The target is a plasmid stabilization system protein from Bacteria candidate phyla.

Target sequence: MELRFRESAVVDVRTFVTSYIEGFFELYSDTGIWSEDAILQNVFSNGEKLFRDLYDAIEMQLSGSRVLGRKKLDRGWYECRFRSGTRLIIVYYSEDKKARIRWIESMHIERKPIIF

Starting nanobody, numbered sequentially along the chain: QVQLQESGGGLVQAGGSLRLTCALSERGVFPVLMGWFRQPPGKEREFVASLIVDIGKTHYTDSVKGRFTISRDNAENTLYLQMNSLKTEDTAVYYCAALVLRSKTPVDILHYWGQGTQVTVSS

Here is the predicted structure of the unmutated complex.
């Protein structure tokens, strides 16, 4: 099945990414271990791995012909819960079986403190 | 193919001003974080300024606070760096950088870097 994202799911991801970036500032600025400059250089250099792992987890769970462990909801939607590493991800989706498209309608991505 | 293109660099006297421009030319992406870095002669690349796109929050390295302003044209996906009261220590190659999400697969994050534009501040 082809995965596609509704605008609402795009907003959910953008909100998560913005909160993740801000979380670096709150954590590192308050500890005094890193300057803001070092935090930003790190975010620009190293943020990609988290988001690649997130993408791989979503694709692995939702790109196949079946989604194991899905929960049926009202209105022909489904809920799928899974983890990327220790991070809980909840995806709400619908299916257009004629077009072979699985529409990601909304997402929740667990915010976690950044721990070293 | 160039995804970020810087312009506006050049030679300027100390106390002068320059405005750098960075154009994001790729369609079907949403920028989430944009910024400027610089590499002074013989030094490692260092952070200058950034903008968190969705909330408009800015950050500046201490040495440029009050002199440099980062801003963005939402309609054109263009990032600016207004550099005022320039000093000889601002001499560097300036790089634009962006973290973007693809519109169709918004968990697919991309890192773009420009090729750099030279800024030379003479005394």
């Amino acid at each position: 099945m082809e995965l596609r994202f509704r605008e609402s799911a795009v907003v959910d991801v953008r909100t998560f990414v913005t909160s993740y970036i801000e979380g670096f500032f709150e954590l590192y600025s308050d500890t005094g271990i890193w300057s803001e400059d070092a935090i930003l250089q790190n975010v620009f250099s190293n943020g990609e791995k988290l988001f690649r792992d997130l993408y791989d987890a979503i694709e692995m769970q939702l790109s196949g012909s079946r989604v194991l462990g899905r929960k049926k909801l009202d209105r022909g939607w489904y809920e799928c819960r899974f983890r990327s590493g220790t991070r809980l991800i909840i995806v709400y989706y619908s299916e257009d079986k004629k077009a072979r498209i699985r529409w990601i309608e909304s997402m929740h991505i667990e915010r976690k403190p950044i721990i070293f | 193919q160039v995804q970020l293109q810087e312009s506006g660099g050049g030679l300027v006297q100390a106390g002068g001003s320059l405005r750098l421009t960075c154009a994001l030319s790729e369609r079907g992406v949403f920028p989430v974080l944009m910024g400027w870095f610089r590499q002074p002669p013989g030094k490692e690349r260092e952070f200058v300024a950034s903008l968190i796109v969705d909330i408009g929050k800015t950050h500046y390295t201490d040495s440029v606070k009050g002199r440099f302003t980062i801003s963005r044209d939402n309609a054109e996906n263009t990032l600016y760096l207004q550099m005022n009261s320039l000093k000889t220590e601002d001499t560097a190659v300036y790089y634009c950088a962006a973290l973007v999400l693809r519109s169709k697969t918004p968990v697919d994050i991309l890192h773009y870097w420009g090729q750099g534009t030279q800024v030379t501040v003479s005394s």

All structures and effects on binding described here are computed predictions, and none has been measured.

## Variant 1: V32E

V32E ranks far lower than the starting design, which stays as the parent. In the parent, Val32 of CDR1 rests against Val17 on a target helix. The variant yields no reliable model of the complex, so the contacts of Glu32 are unknown. A likely explanation is that a carboxylate pays heavily to shed its water beside a hydrocarbon side chain that offers nothing in return.

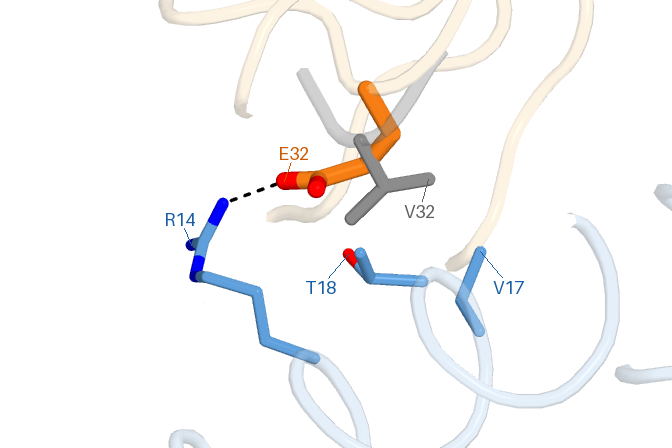
V32E near target Arg14, Val17 and Thr18, with the old side chain in gray, the new one in orange and target residues in blue. Here and below, any dashes link polar atoms that lie close in one sampled model; only those that persist from model to model count as bonds in the text.

## Variant 2: I55N/P106T

Predicted affinity falls with I55N/P106T, and both mutations are dropped. In CDR2, Ile55 lies against target Thr18 and Glu22, whereas Asn55 hydrogen-bonds to Glu22. In CDR3, Pro106 covers a hydrophobic patch formed by target Phe5, Val10 and Val13, but Thr106 sits against Tyr55 instead. The neighboring binder Val107 also loses target Val13 and Tyr55. The new polar contacts may not repay the lost nonpolar packing, though the two mutations cannot be judged separately here.

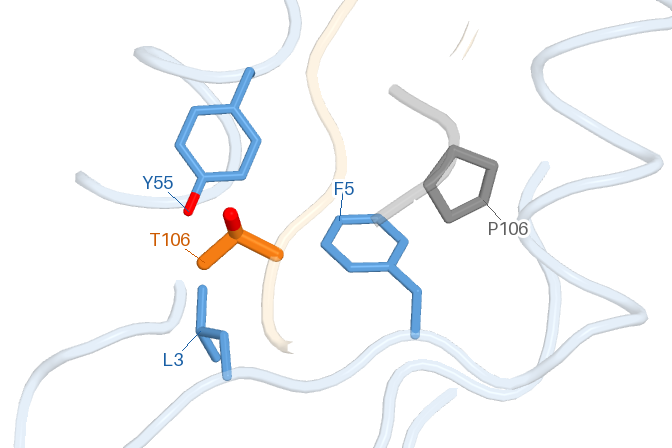
P106T with target Leu3, Phe5 and Tyr55, the old binder superposed on the new pose.

## Variant 3: L99K

L99K leaves the ranking about where it was and is not kept. Leu99 of CDR3 only grazes target Val43 and Phe44. Lys99 lays its chain against Phe44 and hydrogen-bonds to the backbone of target Val43 and Asn46. These gains may be offset by the cost of desolvating the amine, or by binder Asp62 coming close to the like-charged target Glu36.

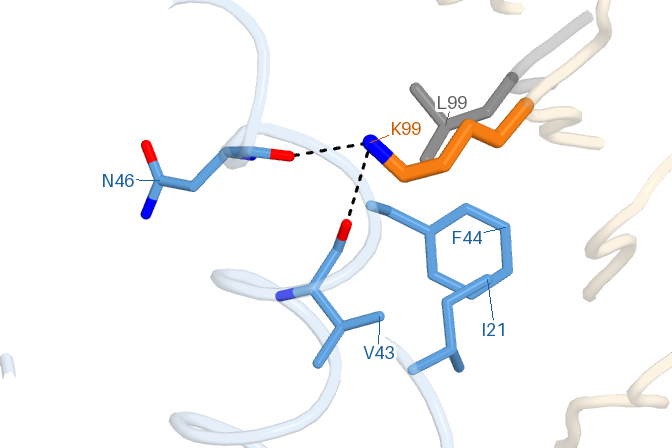
L99K beside target Ile21, Val43, Phe44 and Asn46.

## Variant 4: L99T

The L99T variant ranks worse, so Leu99 stays. Threonine keeps only a faint contact with target Phe44 and no longer reaches Val43. Elsewhere, binder Thr61 loses its hydrogen bond to target Asp37, His59 leaves target Leu40, and Pro106 leaves target Phe5. Since lysine is tolerated, polarity alone is an unlikely cause. A short, β-branched side chain may fill this space less well or alter how CDR3 sits.

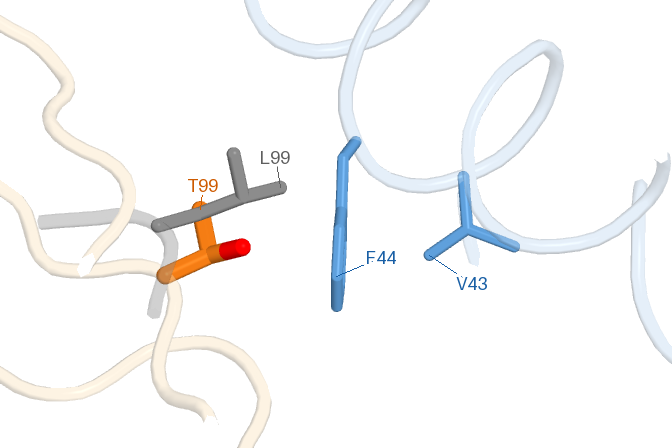
L99T beside target Val43 and Phe44.

## Variant 5: L33P/K57G

With L33P/K57G, predicted affinity falls sharply, and the parent is unchanged. Leu33 of CDR1 normally contacts target Ile21 and Phe44, while Lys57 of CDR2 just brushes target Glu22. The variant cannot be placed on the target with confidence. Proline would remove much of a hydrophobic contact and a backbone NH, and glycine could loosen CDR2. Either or both may be responsible.

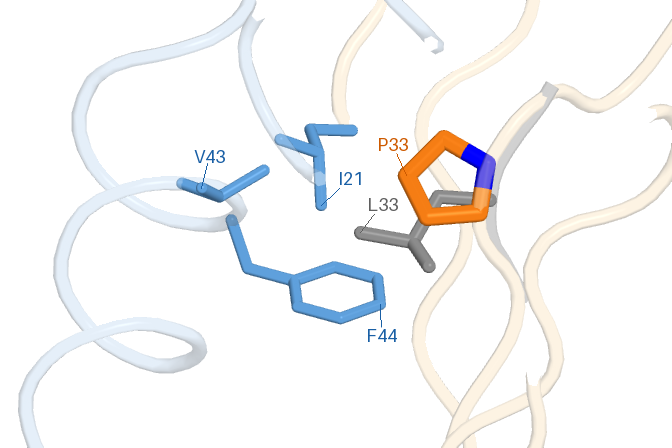
L33P near target Ile21, Val43 and Phe44.

## Variant 6: V107L

V107L ranks higher and becomes the new parent. Val107 of CDR3 sits in a hydrophobic pocket lined by the target's Phe5, Val13, Tyr55, Ile58 and Met107. Leucine keeps Val13 and Tyr55 and exchanges the others for the target's Phe51, Leu54 and Ile109. It is longer and branches farther from the backbone, which plausibly lets it fit against the helix bearing Phe51, Leu54 and Tyr55 without bringing a polar group into the pocket.

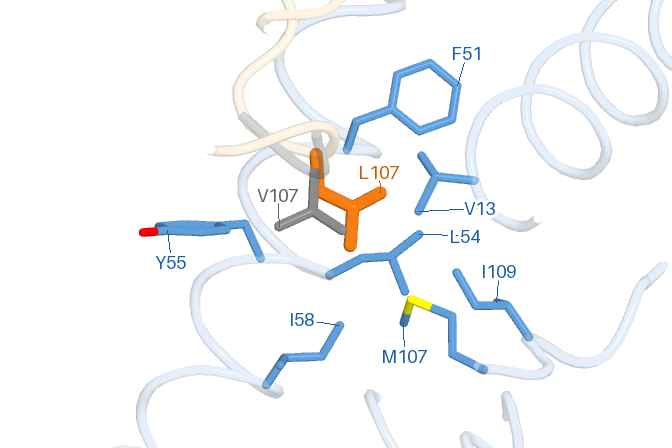
V107L among target Val13, Phe51, Leu54, Tyr55, Ile58, Met107 and Ile109.

## Variant 7: K57R

K57R ranks far worse than the V107L parent and is discarded. Lys57 forms a salt bridge with target Glu22 in this parent, and arginine does the same, so the local contacts do not explain the drop. The clearest loss is in CDR3, where Pro106 comes away from target Phe5, Val10 and Val13. That may outweigh a new salt bridge from binder Asp108 to target Arg52 and a hydrogen bond from binder His111 to target Glu48.

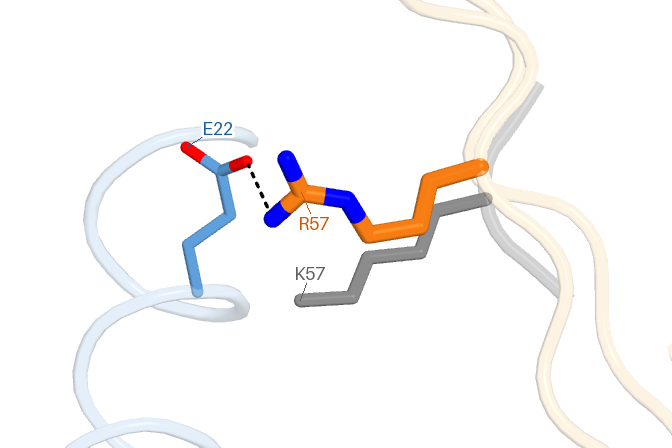
K57R beside target Glu22.

## Variant 8: I109N

Predicted affinity falls for I109N, which is not carried forward. Ile109 of the binder's CDR3 spans target Val17 and Phe51. Asparagine still touches Phe51 but loses Val17, and its amide gains no hydrogen bond to the target. The site appears to need a nonpolar side chain that reaches both residues.

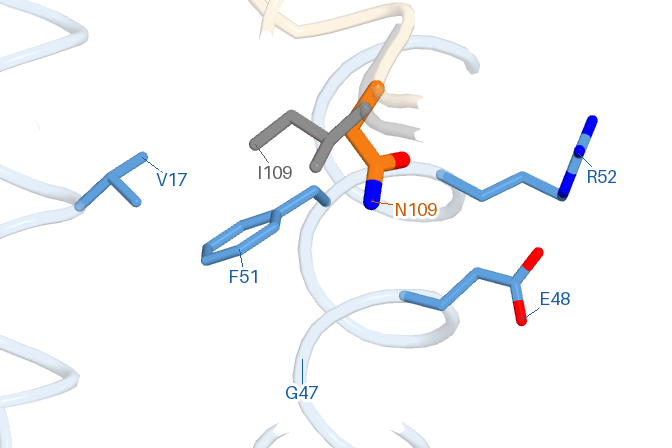
I109N with target Val17, Gly47, Glu48, Phe51 and Arg52.

## Variant 9: P106H

P106H ranks below the parent and is set aside. Like threonine earlier, histidine leaves target Phe5, Val10 and Val13 and lies against Tyr55. Binder Leu107 picks up Val10, apparently without making up the difference. Proline may suit this spot because its compact nonpolar ring both covers the patch and restrains the loop.

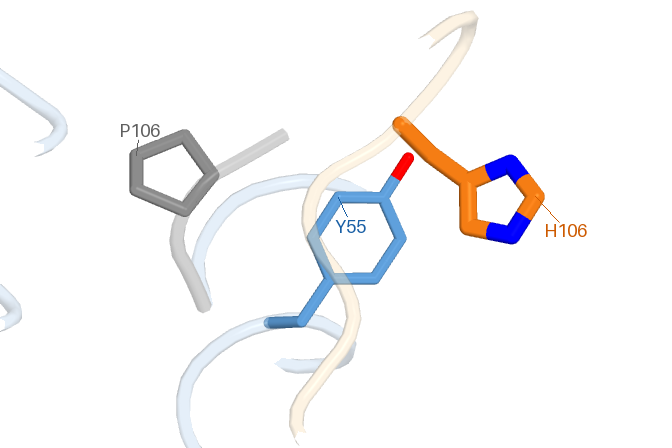
P106H beside target Tyr55, with the old binder overlaid on the new pose.

## Variant 10: P106D

P106D also ranks lower, and the parent keeps its proline. Of the patch that Pro106 covers, aspartate retains only a glancing contact with target Val10. Binder Leu107 again moves onto Val10, and Lys104 meets target Glu7. Threonine, histidine and aspartate all give up the same hydrophobic surface, which suggests that covering it matters and that polar side chains do so poorly.

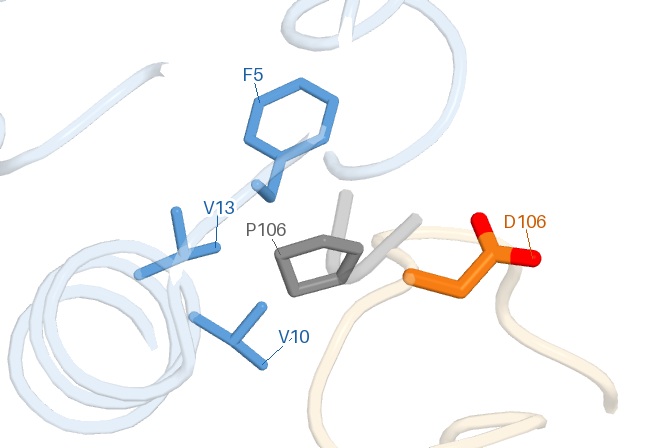
P106D near target Phe5, Val10 and Val13.

## Variant 11: H111M

Introducing H111M lowers predicted affinity, so His111 is retained. This CDR3 histidine touches target Phe44 and hydrogen-bonds to its backbone. Methionine lies against Phe44 and Glu48 but cannot replace the hydrogen bond, and binder Pro106 also loses target Val13. With a backbone group and a carboxylate close by, this part of the target seems to prefer a side chain that can donate a hydrogen bond.

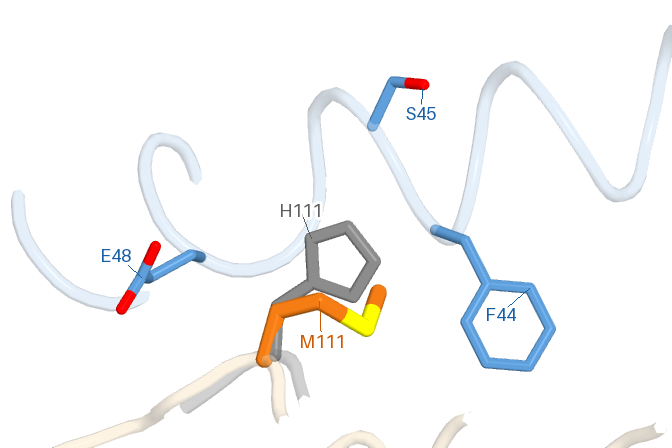
H111M beside target Phe44, Ser45 and Glu48.

## Variant 12: L99Y

L99Y ranks about level with the parent and is not adopted. Leu99 now contacts target Val43, and the tyrosine ring reaches both Val43 and Phe44. However, binder Leu33 and Phe37 both leave Phe44, picking up target Phe25 and Glu36 respectively. The larger ring seems to redistribute packing more than add to it. Leucine, lysine and tyrosine all serve here, while the shorter threonine does less well.

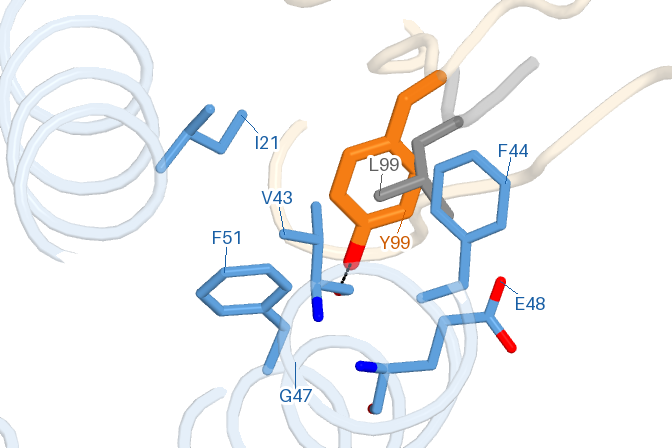
L99Y among target Ile21, Val43, Phe44, Gly47, Glu48 and Phe51.

## Variant 13: I109L

Predicted affinity rises with I109L, which joins V107L in the parent. Leucine touches the same target residues as isoleucine, Val17 and Phe51, but the nanobody shifts on the target. Binder Leu101 gains target Phe51, Leu99 gains Phe44, and Lys57 forms a salt bridge with Glu26. In the framework, Phe37 loses target Gln41 and Phe44, and Thr61 loses its hydrogen bond to Asp37. Moving the side-chain branch outward may let CDR3 settle better against the hydrophobic face, so the benefit probably comes from the fit as a whole.

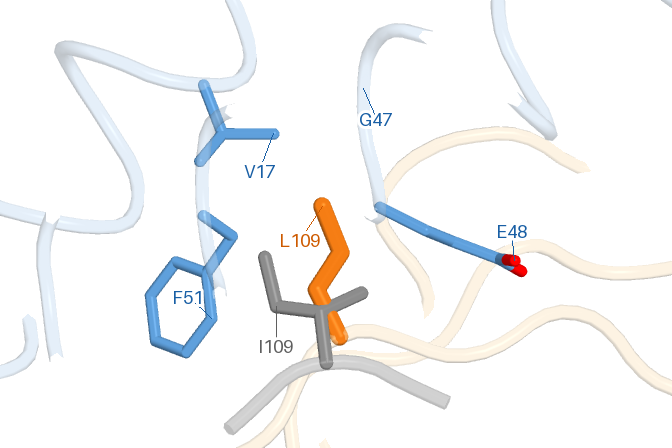
I109L with target Val17, Gly47, Glu48 and Phe51.

## Variant 14: H59Y/S103M

The H59Y/S103M variant ranks better, and both mutations are carried forward. In CDR2, His59 touches only target Phe25. Tyr59 keeps that contact, extends to Glu26, Ser29 and the loop residue Trp34, and hydrogen-bonds to Glu26. The framework gains nearby, with Phe47 meeting target Phe25 and Thr61 meeting Trp34.

In CDR3, Ser103 touches only target Val10, whereas Met103 spreads across Phe5, Val10 and Val13, the patch that Pro106 covered in earlier parents. An aromatic ring with a hydroxyl suits the mixed surface at one site, and a flexible nonpolar chain suits the other. How the gain divides between them is unresolved.

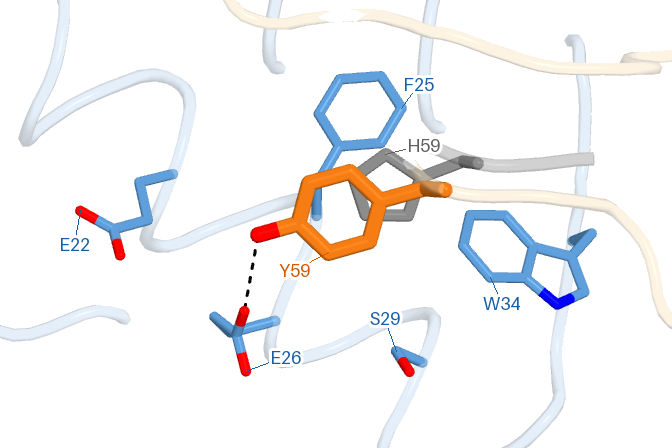
H59Y with target Glu22, Phe25, Glu26, Ser29 and Trp34.

## Variant 15: Y59V

Y59V brings a large fall in predicted affinity, and Tyr59 stays. Valine still touches target Phe25 and Trp34 but loses Ser29 and Glu26, including the hydrogen bond. Binder Thr61 also leaves Trp34, Leu107 leaves target Leu54, and Pro31 loses a backbone hydrogen bond to target Arg14. Hydrophobicity alone appears insufficient, and tyrosine's reach and hydroxyl probably help hold the wider pose. This supports Tyr59 without showing what Met103 contributes.

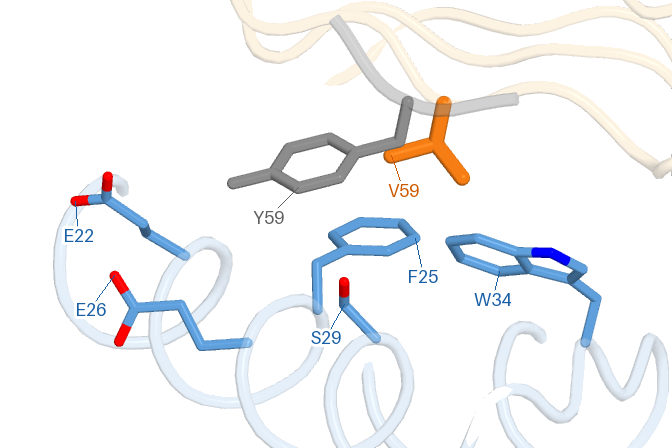
Y59V with target Glu22, Phe25, Glu26, Ser29 and Trp34.

## Variant 16: L101M

The ranking hardly moves with L101M, and the parent keeps leucine. Leu101 of CDR3 contacts target Val13, Arg14 and Phe51, and methionine adds Val17 to these. Meanwhile binder Val32 loses Val17, Met103 loses target Phe5, and Pro31 loses its hydrogen bond to Arg14. Methionine seems to take over surface that a neighbor already covers, leaving little net gain.

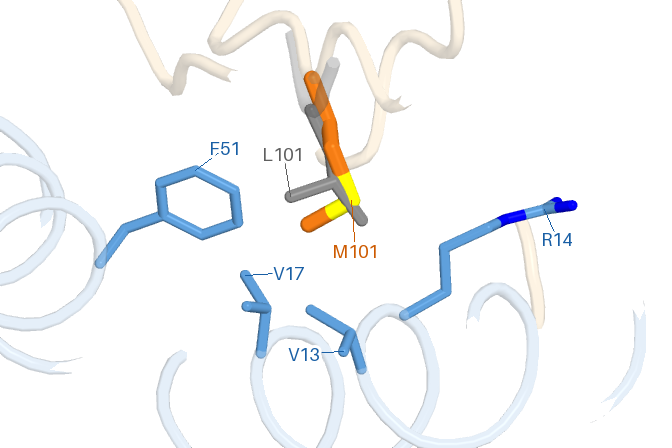
L101M among target Val13, Arg14, Val17 and Phe51.

## Variant 17: T105S

T105S ranks much like the parent and is not kept. Thr105 of CDR3 rests against target Leu3 and Tyr55, while serine, lacking the methyl group, makes no consistent contact with the target. The threonine contacts therefore appear to contribute little.

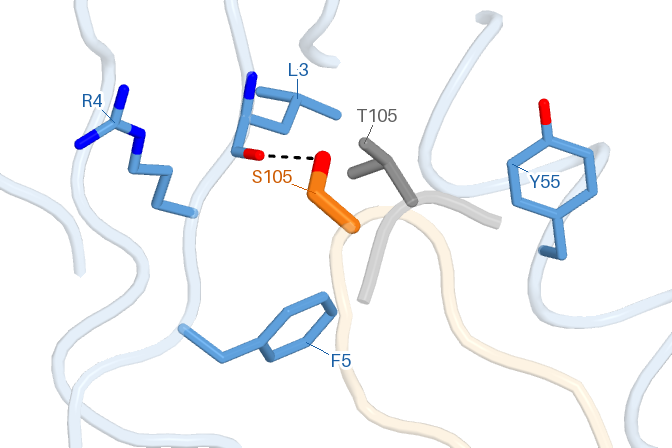
T105S near target Leu3, Arg4, Phe5 and Tyr55.

## Variant 18: K57H

Predicted affinity is essentially unchanged by K57H, so the parent stands. Lys57 forms salt bridges with target Glu22 and Glu26, and histidine replaces them with a hydrogen bond to Glu22. Binder Thr105 also gains a hydrogen bond to the backbone of target Leu3. The salt bridges seem replaceable, perhaps because water competes for these charges. Together with the arginine result, this suggests that positive charge alone does not decide what works at position 57.

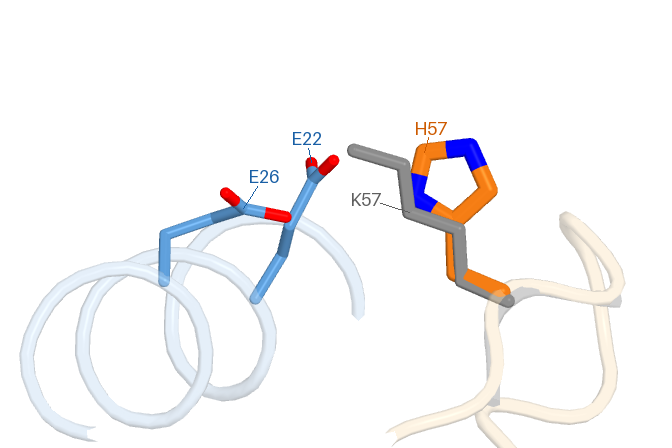
K57H beside target Glu22 and Glu26.

## The final design

The best design is variant 14, which carries H59Y/S103M/V107L/I109L. It ranks far higher than the starting nanobody, and its interface is predicted with confidence.

Final sequence: QVQLQESGGGLVQAGGSLRLTCALSERGVFPVLMGWFRQPPGKEREFVASLIVDIGKTYYTDSVKGRFTISRDNAENTLYLQMNSLKTEDTAVYYCAALVLRMKTPLDLLHYWGQGTQVTVSS

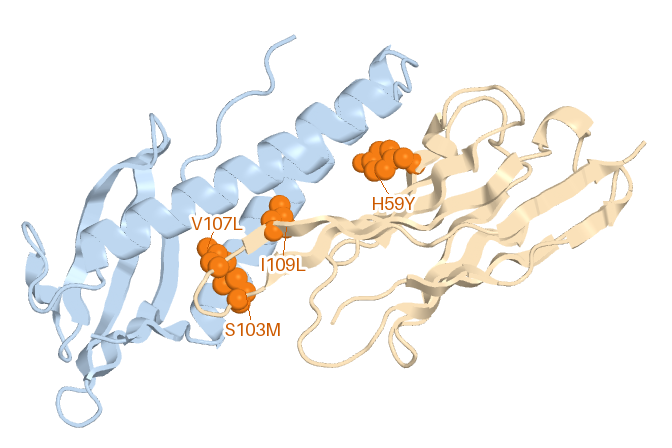
The final complex, with the target in pale blue, the binder in pale orange and side chains that differ from the start as orange spheres.

## What this target wants from a binder

The predictions favor a nonpolar CDR3 fitted to the target's hydrophobic face. Leucine is preferred at binder position 107, against target Phe5, Phe51, Leu54 and Tyr55, and at 109, against target Val17 and Phe51. Both outrank the β-branched residues they replace. The target's Phe5, Val10 and Val13 patch favors nonpolar cover, supplied first by Pro106 and finally by Met103, although methionine is never tested alone. In CDR1, Val32 and Leu33 continue the hydrophobic surface over target Val17, Ile21 and Phe25.

Polar groups are favored where they have a specific partner. Binder position 59 wants tyrosine, with its ring against target Phe25 and Trp34 and a hydrogen bond to Glu26. Position 111 prefers histidine, which in the final model hydrogen-bonds to target Glu48. There is more freedom at 99 (leucine, lysine or tyrosine), 101 (leucine or methionine), 105 (threonine or serine) and 57 (lysine or histidine).

The predictions argue against charged or polar side chains at binder positions 32, 106 and 109, short ones at 59 and 99, methionine at 111, arginine at 57, and the L33P/K57G pair. A new contact often costs a neighbor its own, so the favored changes are those that improve the fit of the interface as a whole.